Interviewer: This site poses a mixed problem. Arginines and acidic residues sit among exposed greasy side chains, so a binder must pair charges and cover nonpolar surface at once. The target is bacterial cysteinyl-tRNA synthetase, possibly a single domain of it, and the binder is a nanobody. Both are numbered sequentially along the chain shown.

Target: MPDITEGDLTFEFPAEWAVSKLDGWSFYRNQFTNVGGGTKSVDIVASEPQGRCLWLIEVKDFRQRTREKVLPLAEEFALKVRDSLAVLAAARFNANDDDEKSFADKALRAHGLRIVLHLEQTARPSKLFPRAVDAADVLQRLKQITKPIDPHPVICSRSDLGRVRWLVK

Starting nanobody: QVQLVESGGGLVQAGGSLRLSCAASGSIPNIEIMGWYRQAPGKQRELVAAILSGGSTNYADSVKGRFTISRDNAKNTVYLQMNSLKPGDTAVYYCNLKIEKSVKYYDYWGQGTQVTVSS

Interviewer: How far can the results be trusted, and what does the starting interface look like?

Designer: Every structure here is a computed model, and every effect on binding is a prediction drawn from it, not a measurement. In the starting model, binder E32 and D107 form salt bridges with target arginines, and binder I33 and L52 cover nonpolar surface around target L167. Binder K98 reaches target G162, and binder Y105 sits between target E48 and R165.

Interviewer: The first variant is T57V+I99S+D107L. What do those residues do beforehand?

Designer: Binder D107 holds a salt bridge with target R165, while T57 and I99 make only slight contacts. The variant is predicted to bind far worse, so the start remains the current lead. L107 now lies against target R163, V57 gains a backbone hydrogen bond to target K169, and S99 touches nothing steadily. Leucine carries no charge to pair with arginine, which probably hurts, but the three mutations are not separated.

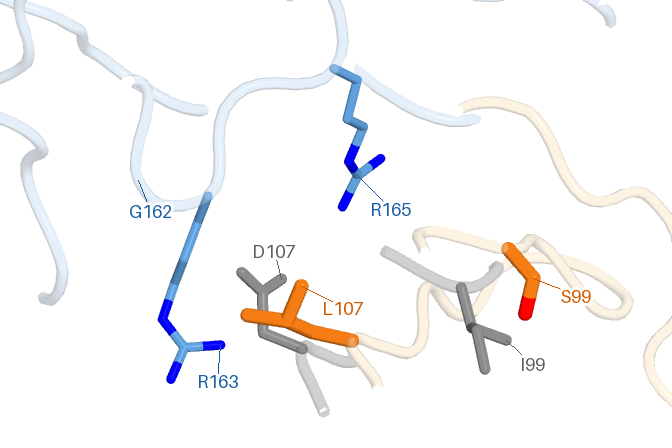
Binder mutations D107L and I99S near target G162, R163 and R165, with the old side chains gray, the new ones orange and the target's residues blue. Here and below, any dashes link polar atoms that lie close in one sampled model; the text counts only contacts that most of the models share.

Interviewer: Next is Y106->A alone. Does removing that ring matter?

Designer: Binder Y106 only grazes target R165 in the current lead. Predicted affinity is essentially unchanged, and the lead stays. A106 grazes the same arginine, so there was probably little side-chain contact to lose.

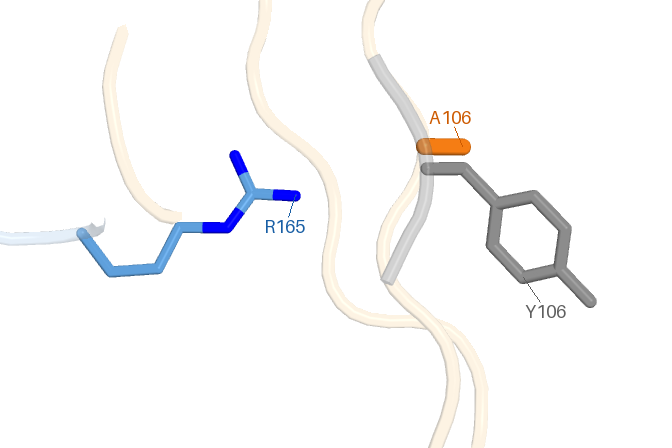
Binder mutation Y106A beside target R165.

Interviewer: Then E100->Y+Y105->Q, two CDR3 positions at once.

Designer: Binder E100 lies against target R52. Binder Y105 hydrogen-bonds to target E48 and also contacts R165. With both changed, predicted affinity falls steeply, and the lead is kept. Y100 moves to target R165, and the Q105 side chain bonds to the backbone of target V164. Meanwhile binder D107 loses its salt bridge with R165, and K98 loses its contacts with L161 and R165. Those losses may contribute, though neither mutation can be blamed alone.

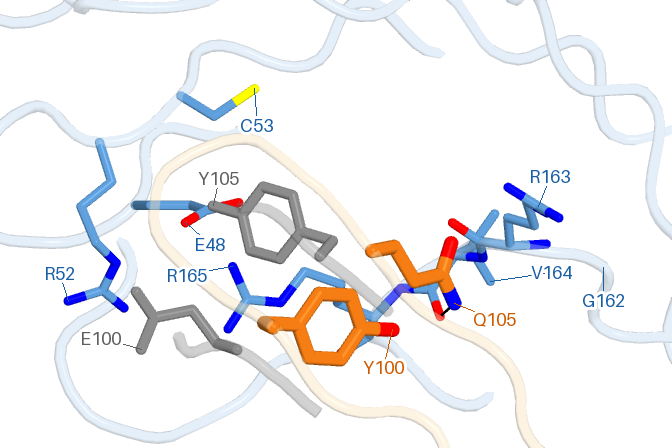
Binder mutations Y105Q and E100Y near target E48, R52, R163, V164 and R165.

Interviewer: A50->Y puts a large ring in CDR2. What is around it?

Designer: Binder A50 lightly touches target L161 and L167. The variant is predicted to bind far worse, leaving the lead in place. The model finds no placement it can trust, so there are no new contacts to interpret. A plausible reason is size: tyrosine is much bulkier than alanine.

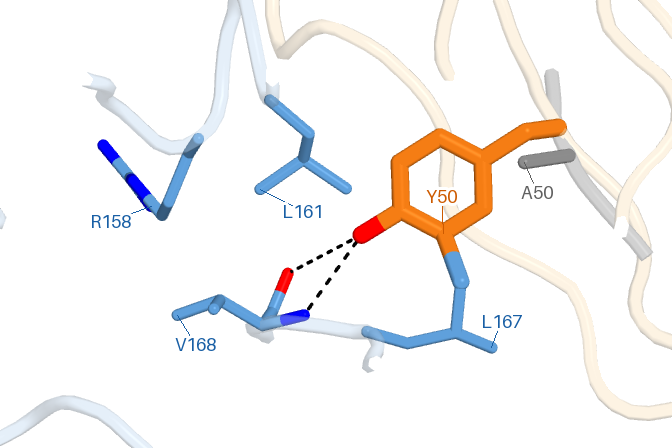
Binder mutation A50Y near target R158, L161, L167 and V168.

Interviewer: What about S56->I+I99->Y?

Designer: Binder S56 touches target M1 and hydrogen-bonds to target E12, while I99 barely meets R165. Predicted affinity is far lower with the pair, and the lead does not change. I56 contacts M1, E12 and L167, but Y99 finds no steady partner. Binder E100 gains a salt bridge with target R165, yet L52 loses M1 and K98 loses L161 and R165. Isoleucine's side chain cannot hydrogen-bond to E12, which may be part of the cost.

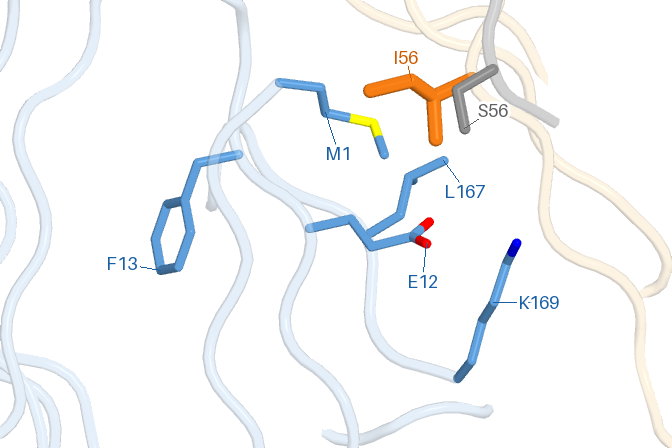
Binder mutation S56I near target M1, E12, F13, L167 and K169.

Interviewer: The next variant joins A50->I+K98->P+Y106->F.

Designer: Of the three, binder K98 has the most to lose: it contacts target L161 and R165 and its side chain hydrogen-bonds to the backbone of G162. A50 and Y106 touch their neighbors only lightly. The variant is predicted to bind much worse, so the current lead stands. Its modelled pose is too uncertain to show which contacts fail. Proline lacks lysine's long polar side chain, a likely handicap, but the mutations came together.

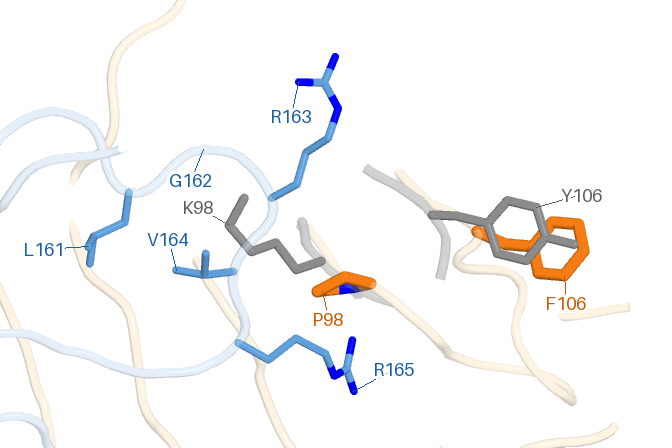
Binder mutations K98P and Y106F near target L161, G162, R163, V164 and R165.

Interviewer: And L52->F+Y105->N?

Designer: Binder L52 covers target M1 and L167, and Y105 has its hydrogen bond to E48. Predicted affinity drops by a large margin, and the lead holds. The whole binder shifts. F52 meets target F13, P14 and L167, while N105 meets R163 and R165 and bonds through its side chain to the backbone of R163. Framework hydrogen bonds from binder Y37 to L161 and from L47 to S159 disappear. The larger ring at 52 may drive the shift, but the pair leaves that open.

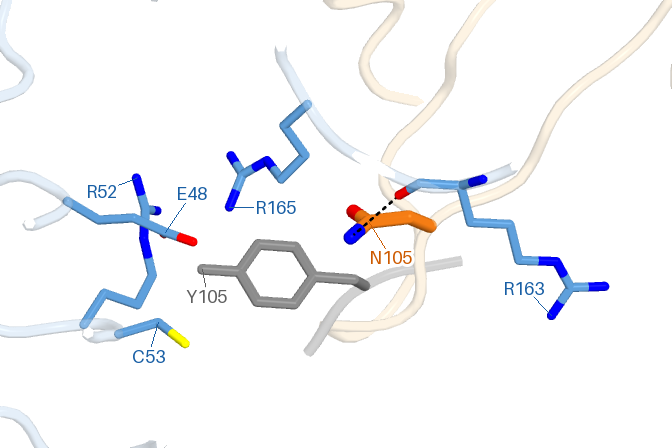
Binder mutation Y105N near target E48, R52, C53, R163 and R165.

Interviewer: Now I33->M+Y105->P, one mutation in CDR1 and one in CDR3.

Designer: Binder I33 lies on target R165, W166 and L167, and Y105 still has E48 and R165. This variant is predicted to bind better and becomes the current lead. M33 keeps all three neighbors and adds L161; P105 turns to W55, R114 and R163. Binder E32 gains a hydrogen bond to target W17, although D107 loses its salt bridge with R165. Methionine's longer nonpolar chain probably helps cover this surface, but P105 may deserve a share.

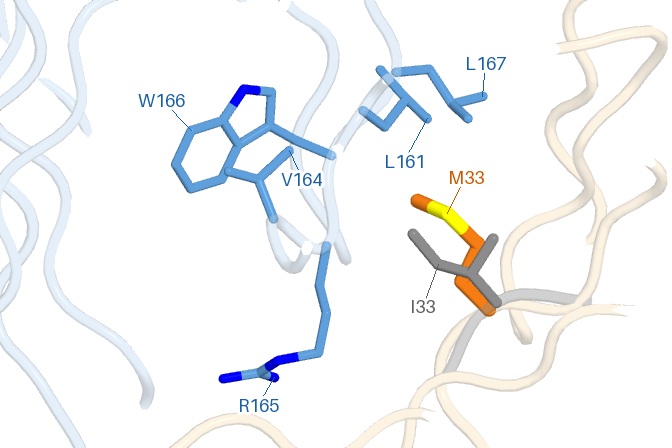
Binder mutation I33M near target L161, V164, R165, W166 and L167.

Interviewer: Working from that lead, what does A50->S+S102->G do?

Designer: Binder A50 just touches target L167, and S102 just touches R52 and C53. Predicted affinity stays about level, and the lead is retained. S50 lightly meets L161 and L167, and G102 still brushes R52. All these side chains are small, which fits the small effect.

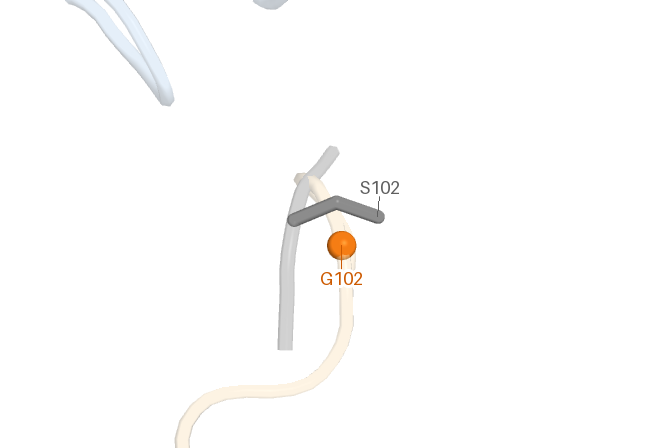
Binder mutation S102G, with no target residue close enough to be drawn.

Interviewer: Then A50->L+P105->L+D107->F, three nonpolar replacements.

Designer: In the current lead, binder P105 contacts target W55, R114 and R163, and D107 now has a salt bridge with R163. A50 has only its slight touch on L167. The variant is predicted to bind far worse, and the lead survives. No reliable pose emerges, so the contacts cannot explain the result. Losing the acid at 107 and adding bulk at 50 are both reasonable suspects.

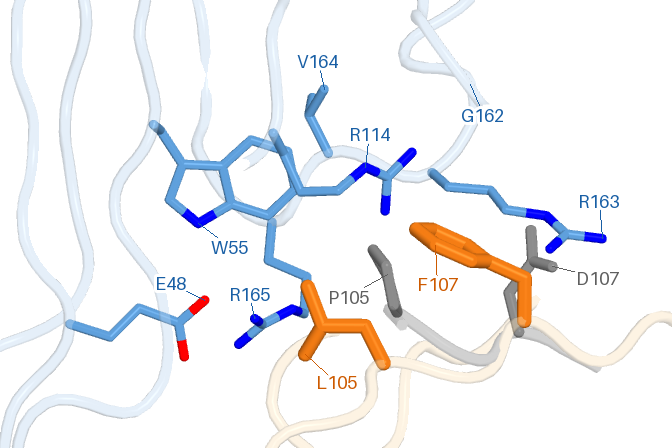
Binder mutations P105L and D107F, laid onto the earlier design's pose, near target W55, R114, R163 and R165.

Interviewer: E100->Q is a single mutation that keeps the size and removes the charge.

Designer: It tests binder E100's salt bridge with target R52. The variant is predicted to bind worse, a plain loss though not a collapse, and the lead is unchanged. Q100 still touches R52 but no longer pairs with it as an opposite charge, the likeliest cause here. Contacts from binder E32 to W17, L52 to P14 and K98 to V164 also go.

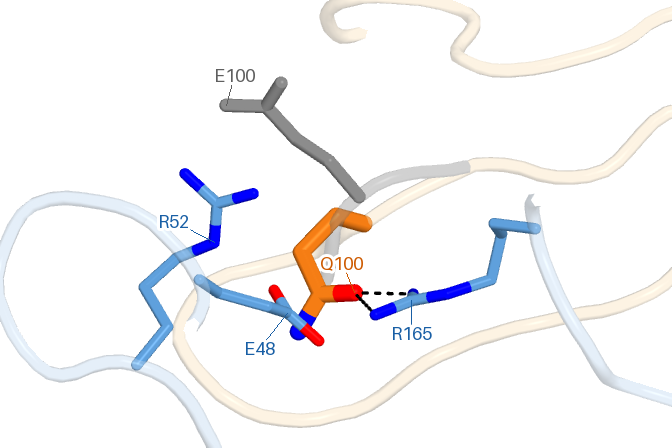
Binder mutation E100Q near target E48, R52 and R165.

Interviewer: How about M33->V+L52->Y+P105->R?

Designer: Binder M33 covers target L161, R165, W166 and L167. L52 covers M1, P14 and L167, and P105 sits by W55, R114 and R163. Predicted affinity falls sharply, and the current lead remains. Again the model settles on no dependable pose. An arginine at 105 would bring positive charge toward target arginines, one possible problem among three mutations.

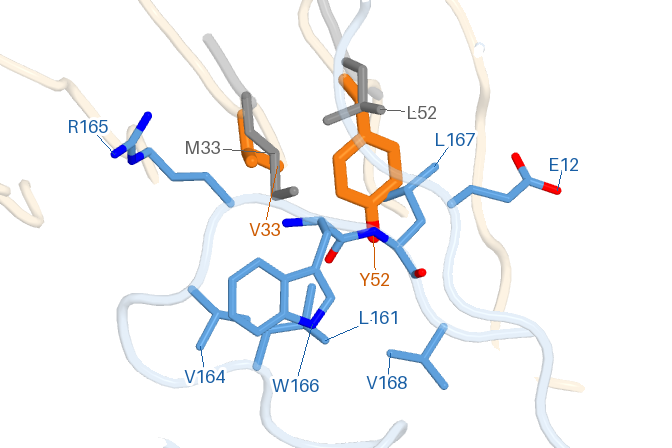
Binder mutations L52Y and M33V, laid onto the earlier design's pose, near target L161, R165, W166 and L167.

Interviewer: E32->T changes CDR1 alone. What is at stake?

Designer: Binder E32 forms a salt bridge with target R165, hydrogen-bonds to W17 and touches P14. The variant is predicted to bind far worse, and the lead stays. T32 merely grazes R165. Elsewhere, binder L52 loses P14 and K98 loses R165. Threonine is neutral and shorter, so it cannot replace the charge pairing.

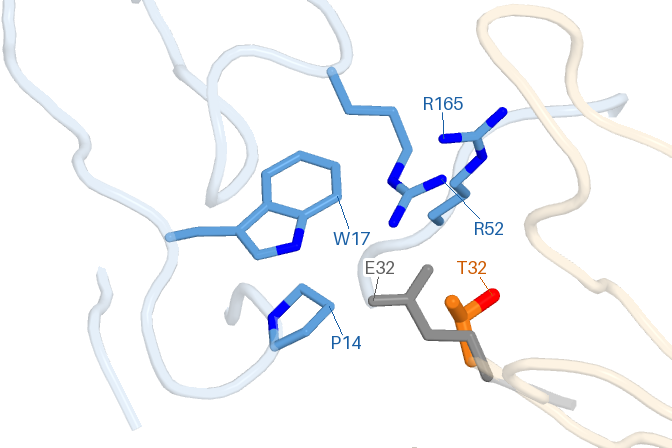
Binder mutation E32T near target P14, W17, R52 and R165.

Interviewer: K101->E reverses a charge in CDR3.

Designer: Binder K101 has no steady target contact beforehand. With glutamate there, predicted affinity rises, and this variant is the new current lead. E101 forms salt bridges with target R114 and R165 and touches W55, while binder Y106 gains a hydrogen bond to R114. An acid suits this arginine-rich patch, and here the mutation stands alone, so the gain is its own.

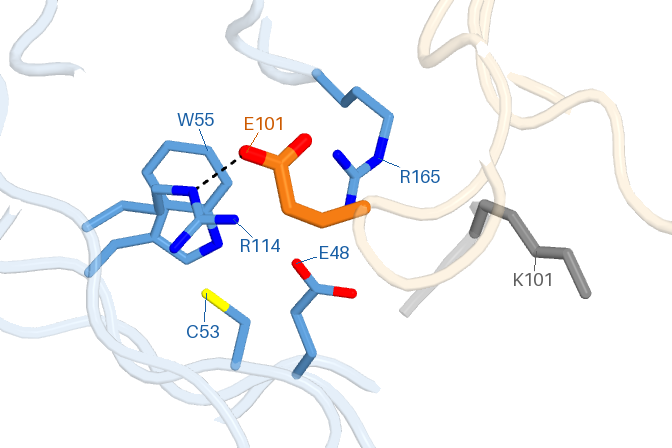
Binder mutation K101E near target E48, C53, W55, R114 and R165.

Interviewer: From that lead comes E100->Q+K104->R+P105->L.

Designer: Binder E100 has its salt bridge with target R52; K104 and P105 have no steady contact in this lead. The variant is predicted to bind better, and it takes over as the current lead. Q100 hydrogen-bonds to target E48, and R104 lightly touches R114. L105 contacts W55, R114, R163 and R165, with a backbone hydrogen bond to R163. Leucine's nonpolar surface probably suits W55, but the three mutations share the credit. Binder E32 loses its salt bridge with R165 in this model.

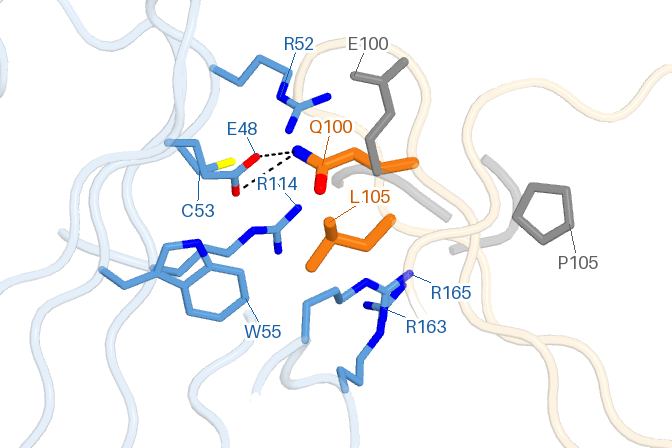
Binder mutations E100Q and P105L near target E48, R52, W55, R114, R163 and R165.

Interviewer: And K98->H in that lead?

Designer: Binder K98 lies along target R165 despite their like charges, and its side chain hydrogen-bonds to the backbone of G162. Changing it makes predicted affinity much lower, so the lead is not replaced. H98 touches target T5 instead. Binder M33 loses L167, L52 loses P14, and L105 loses its backbone bond to R163. Histidine is shorter than lysine and may not reach G162.

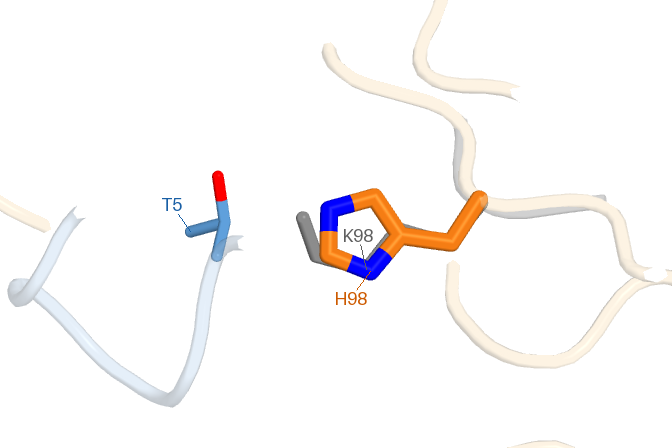
Binder mutation K98H near target T5, with the old binder laid onto the new pose.

Interviewer: Which design finishes as the best?

Designer: The variant that brought in Q100, R104 and L105. It also carries M33 and E101, and it is predicted to bind far better than the start.

Final nanobody: QVQLVESGGGLVQAGGSLRLSCAASGSIPNIEMMGWYRQAPGKQRELVAAILSGGSTNYADSVKGRFTISRDNAKNTVYLQMNSLKPGDTAVYYCNLKIQESVRLYDYWGQGTQVTVSS

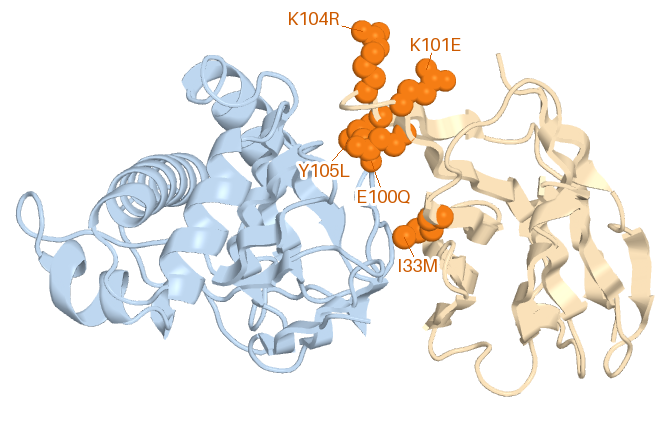
The whole final complex, with the target pale blue, the binder pale orange, and the side chains that differ from the start as orange spheres.

Interviewer: What, then, does this target want from a binder?

Designer: The predictions favor a long nonpolar side chain at binder 33, where methionine covers target L161, W166 and L167, and leucine at 52. The aromatic replacements at 52 did badly, though always with other mutations. They favor a small residue at 50: serine is tolerated, while tyrosine alone is strongly disfavored.

For charge, they favor glutamate at 32 and lysine at 98, since single changes at each cost a great deal. Aspartate at 107 looks worth keeping for target R163 and R165, but its replacements were never tested alone. Glutamate at 101 helped on its own, although it is not among the final model's clear contacts.

Positions 100 and 105 depend on context. Glutamine at 100 was worse alone in an earlier lead, yet belongs to the final improvement. Leucine at 105 failed in one combination and succeeded in another, where it covers target W55. The predictions advise against bulk at 50, against losing the charged side chains at 32 and 98, and against judging 100 or 105 apart from their neighbors.